Editing an antibody Fv against a bacterial VOC family protein

The target is a bacterial protein of the VOC family, possibly a single domain of it. The binder is an antibody Fv, numbered sequentially along each chain.

Target sequence: MSNAWKPKGYSSVSPYLVVPSAERAIHFLQEAFDANELRRFYRPDGSIMHVELQIEDTVVMLGEATPAWSATVAQLHLYVEDVKSAYQRAVHAGGKSIMEPTRKEGDPDRRAGVKDPAGNTWWIATQEESS

Starting design: VH: EVQLVESGGGLVQPGGSLRLSCAASGFTFSDHWMSWVRQAPGKGPEWVANINRSGRKKHYVDSVKGRFTISRDNAKNSLYLQMNSLRAEDTAVYYCARRAKGNQIFDYWGQGTLVTVSS VL: DIQMTQSPSSLSASVGDRVTVTCRASEFTRGAFNWYQQKPGKAPKVLIYAASRLQSGVPSRFSGSGSGTDFTLTISSLQPEDFATYYCQQIVLNIATFGQGTKLEIK

The site centers on the target's strand from N36 to F41, with Q54 and V59 nearby, the P7 to Y10 loop, and an acidic patch of E31, D34 and E56. The heavy chain faces that patch, and the light chain covers the loop and L38. All structures and outcomes here are computed by a model, not measured in an assay. Each variant is compared with the parent sequence, the best design so far.

1. Predicted binding strength for the heavy-chain S54H variant seems level with the parent sequence. In CDR-H2, serine hydrogen-bonds to target D34, whereas histidine reaches target E31. Exchanging one acidic partner for another may be an even trade. The edit is dropped.

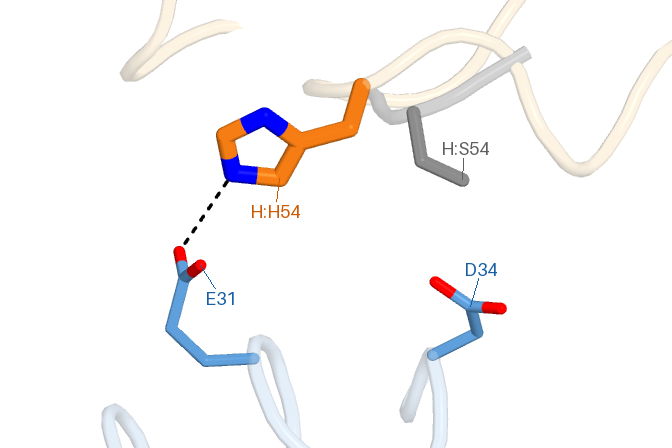
Heavy-chain S54H is shown with target E31 and D34, with the old side chain gray, the new one orange and target residues blue. The close-ups each come from a single predicted structure, whose polar contacts are dashed; the text follows the consensus of the predictions, so the two can differ.

2. For heavy-chain R53V, the computed binding call is unchanged. This CDR-H2 arginine hydrogen-bonds to and packs against target Q30 and forms a salt bridge with E31. Valine makes no lasting contact, but new light-chain packing on target P7, K8 and Q54 may compensate. The parent sequence stays.

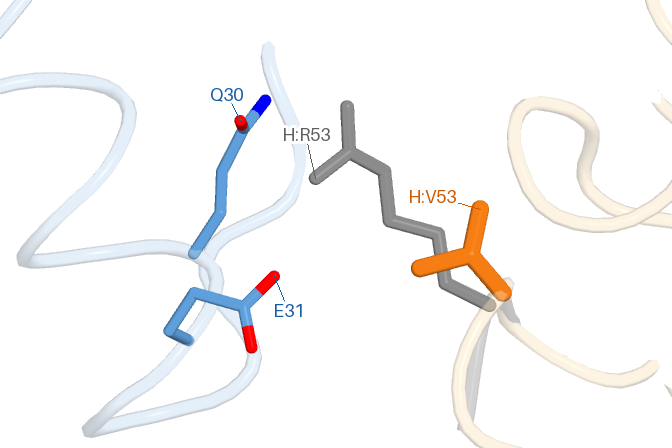
Heavy-chain R53V is shown with target Q30 and E31.

3. With light-chain V92P and L93T, predicted engagement with the target likely intensifies. In CDR-L3, P92 grazes target L38, where valine had no stable contact. T93 gives up leucine's packing on target G9, keeps L38, adds Q54 and makes a backbone hydrogen bond to N36. Light-chain F28 also settles against target P7. Proline may stiffen the loop usefully, but neither edit is tested alone. Both enter the parent sequence.

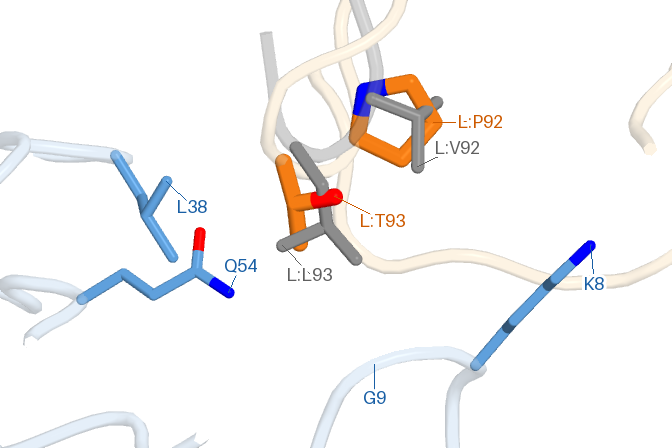
Light-chain V92P and L93T are shown with target K8, G9, L38 and Q54.

4. With heavy-chain R56N and light-chain F28Y in place, the modelled binder appears to underperform the parent sequence by a wide margin. The model cannot place it reliably, so the new contacts are unknown. In the parent, heavy-chain R56 in CDR-H2 forms a salt bridge with target D34 and packs against D34 and R89, while light-chain F28 in CDR-L1 rests on P7. Neutral asparagine cannot supply that charge, though either edit could be responsible. Both are discarded.

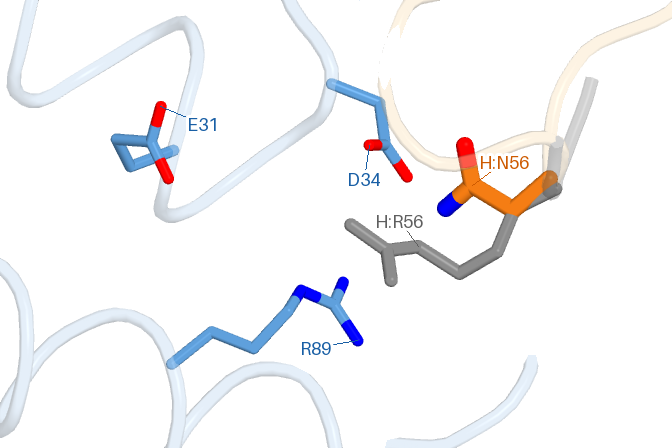
Heavy-chain R56N is shown with target E31, D34 and R89, with the variant laid onto the earlier design's pose.

5. The interaction made by the light-chain R30K variant is predicted to keep the strength of the parent sequence. Like arginine, this CDR-L1 lysine packs on target P7, Y10 and R39 and makes a backbone hydrogen bond to R39. The close approach of like charges at R39 disappears, but so do the hydrogen bonds from heavy-chain Q104 to the backbone of target E37 and L38. These effects may cancel, and R30 stays.

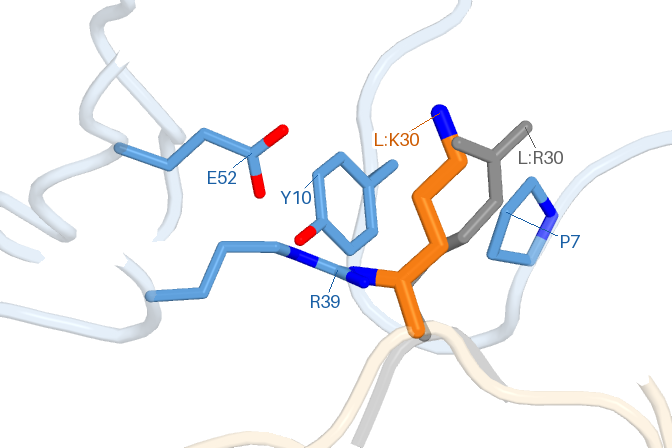
Light-chain R30K is shown with target P7, Y10, R39 and E52.

6. With heavy-chain N52S and Q104P plus light-chain S52D and T93L, predicted binding strength seems about equal to that of the parent sequence. Heavy-chain S52 loses asparagine's hydrogen bond to target D34, and P104 in CDR-H3 loses those to the backbone of E37 and L38. Light-chain L93 packs on target G9 and Q54, giving up L38 and the bond to N36, while position 52 in CDR-L2 stays away from the interface. New contacts, including heavy-chain R99 with the target's E37 backbone, may offset the losses. The variant is set aside.

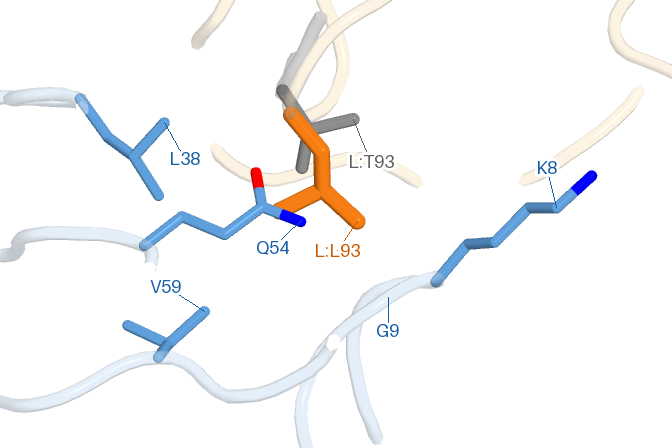
Light-chain T93L is shown with target K8, G9, L38, Q54 and V59.

7. For light-chain T93F, the computed binding call is improved. The backbone hydrogen bond to target N36 goes, but phenylalanine keeps L38 and Q54 and adds G9, Y10 and V59. Its broad, nonpolar ring probably covers this largely hydrophobic patch more fully than threonine or leucine can. F93 joins the parent sequence.

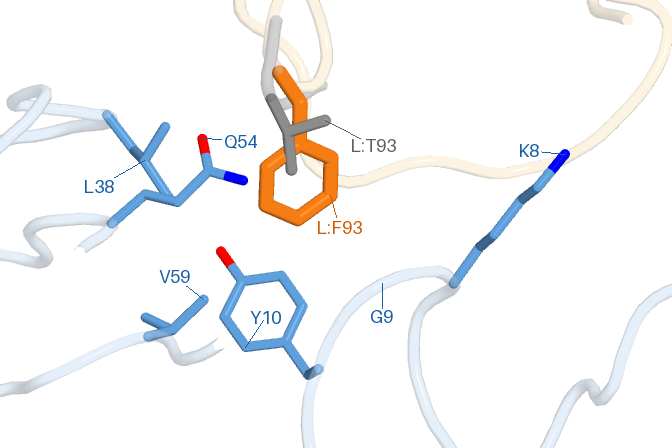
Light-chain T93F is shown with target K8, G9, Y10, L38, Q54 and V59.

8. With heavy-chain N52L and R99Q, predicted engagement with the target likely fades sharply. L52 packs against target D34 but cannot hydrogen-bond to it. In CDR-H3, Q99 loses arginine's bond to target N36, although heavy-chain W33 gains one. Setting a greasy side chain against a carboxylate may be costly, as may shortening R99, but the two effects cannot be separated. Neither edit is kept.

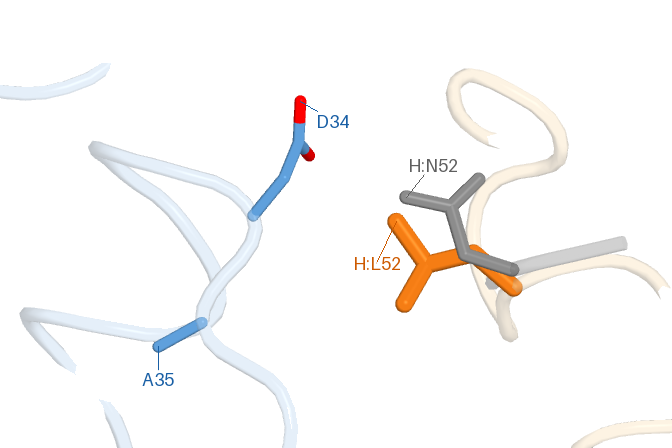
Heavy-chain N52L is shown with target D34 and A35.

9. With heavy-chain S54G and G102S and light-chain F28M and S52D in place, the modelled binder appears to outbind the parent sequence. Heavy-chain G54 loses the hydrogen bond to target D34, and S102 in CDR-H3 brushes R40 as well as E37. Neither light-chain position holds a steady contact before or after. The contacts do not explain the gain, and no single edit can be credited. All four are carried forward.

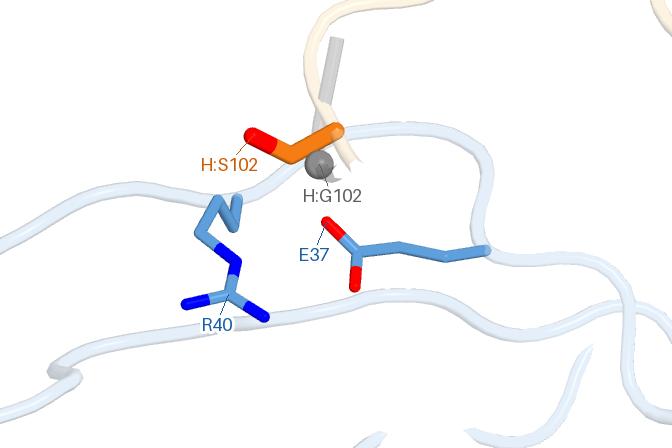
Heavy-chain G102S is shown with target E37 and R40.

10. The interaction made by the heavy-chain R53Y and R56S variant is predicted to lose much of its strength against the parent sequence. No trustworthy pose emerges. The edits remove the charges that pair with target E31 and D34. Since R53V was tolerated earlier, suspicion falls on R56S, though a bulky tyrosine could also interfere. The parent sequence stands.

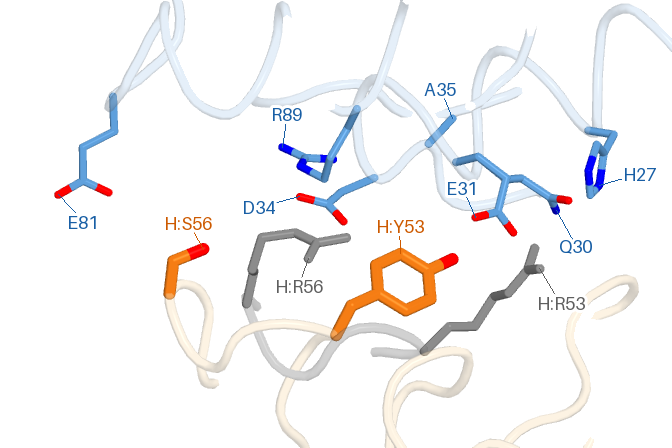
Heavy-chain R53Y and R56S are shown with target H27, Q30, E31, D34, A35, E81 and R89.

11. Predicted binding strength for the variant with heavy-chain R56K and light-chain F93Y seems far lower than for the parent sequence. The binder's placement is again uncertain. Lysine keeps the positive charge but lacks arginine's flat guanidinium group, and tyrosine adds a hydroxyl to the ring lying against target L38 and V59. This variant cannot show which matters, and both edits are dropped.

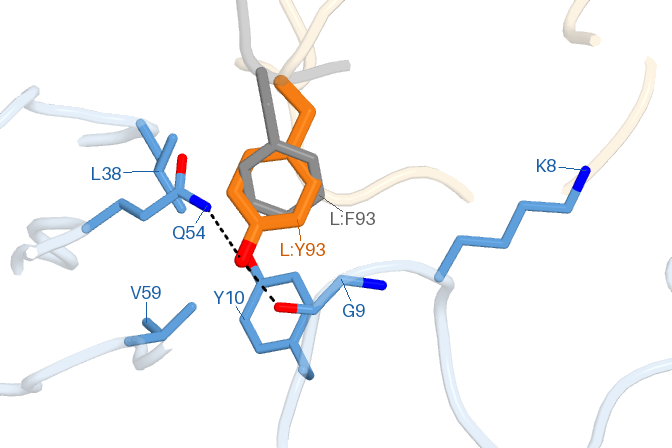
Light-chain F93Y is shown with target K8, G9, Y10, L38, Q54 and V59.

12. For heavy-chain R56K alone, the computed binding call is greatly weakened. The pose shifts, and lysine pairs with target E81 instead of D34. Heavy-chain K57 loses its packing on D34, and new backbone hydrogen bonds involving target Q30 and E37 do not make up the difference. Charge alone seems insufficient: arginine's reach and shape probably secure it against D34 and R89. This edit could account for the previous variant's decline, leaving F93Y unresolved. R56 stays.

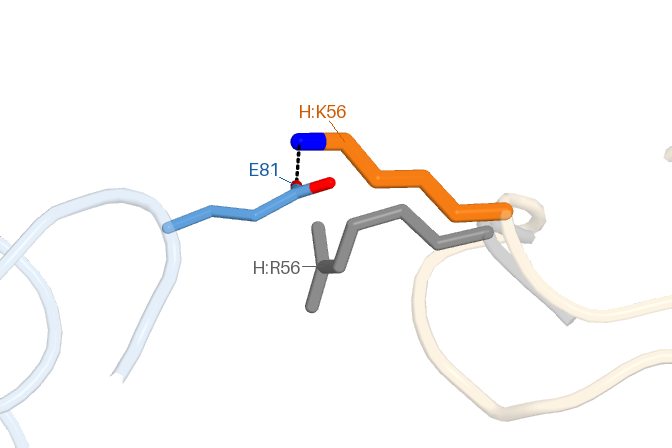
Heavy-chain R56K is shown with target E81, with the old binder laid onto the new pose.

13. The heavy-chain W33N variant's predicted engagement with the target likely remains steady. In CDR-H1, tryptophan packs on target N36, whereas asparagine hydrogen-bonds to it. Heavy-chain R99 loses its own bond to N36, and Q104 its bond to the E37 backbone. The new polar contact may compensate, suggesting that a ring is optional here. W33 is retained.

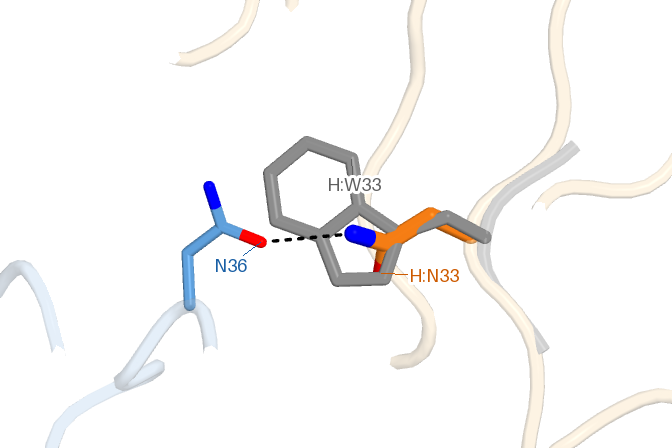
Heavy-chain W33N is shown with target N36.

14. With light-chain F93N in place, the modelled binder appears to underperform the parent sequence. Small, polar asparagine only skims target K8, G9 and Q54, giving up the ring's packing on Y10, L38 and V59. Heavy-chain Q104 also loses its bond to the target's E37 backbone. This supports the inference that the patch rewards nonpolar bulk, and F93 is kept.

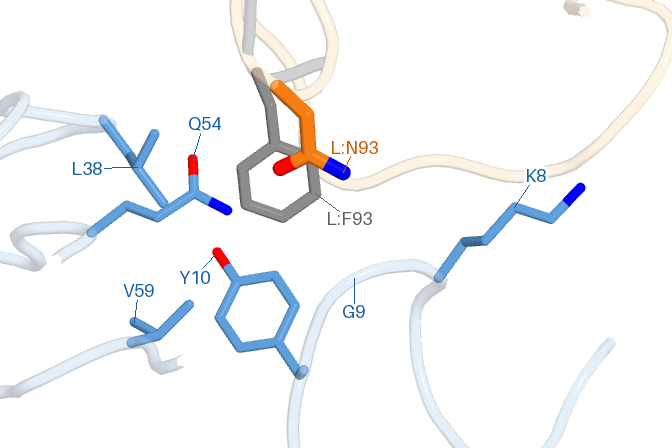
Light-chain F93N is shown with target K8, G9, Y10, L38, Q54 and V59.

The best design overall is variant 9, which carries heavy-chain S54G and G102S and light-chain F28M, S52D, V92P and L93F. It is predicted to bind far better than the starting design, with a confidently modelled interface.

Final design: VH: EVQLVESGGGLVQPGGSLRLSCAASGFTFSDHWMSWVRQAPGKGPEWVANINRGGRKKHYVDSVKGRFTISRDNAKNSLYLQMNSLRAEDTAVYYCARRAKSNQIFDYWGQGTLVTVSS VL: DIQMTQSPSSLSASVGDRVTVTCRASEMTRGAFNWYQQKPGKAPKVLIYAADRLQSGVPSRFSGSGSGTDFTLTISSLQPEDFATYYCQQIPFNIATFGQGTKLEIK

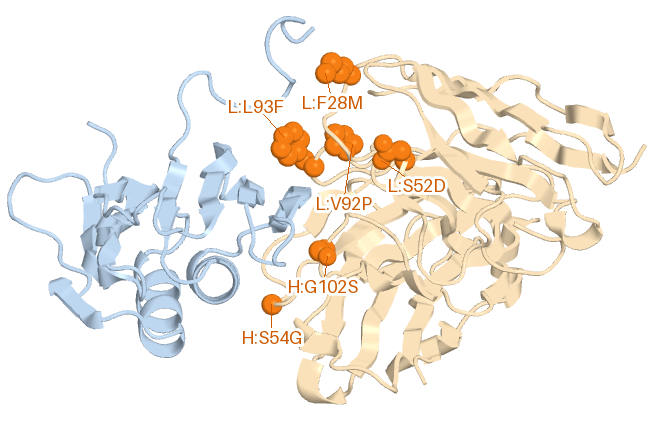
The whole final complex is shown with the target pale blue, the binder pale orange and side chains that differ from the start as orange spheres.

The predictions favor two anchors against this target: arginine at heavy-chain 56, paired with target D34, and phenylalanine at light-chain 93, spread over G9, Y10, L38, Q54 and V59. Around them, the final design keeps hydrogen bonds from heavy-chain N52 to target D34 and from heavy-chain R99 and light-chain N94 to N36. Heavy-chain K57 and light-chain E27 form salt bridges with target E56 and K8, though neither was edited. There is some latitude at heavy-chain 33, 53 and 54, and light-chain 30 accepts either long, basic side chain. The predictions argue against replacing heavy-chain R56, even with lysine, against a small polar residue at light-chain 93, and against combining heavy-chain N52L with R99Q.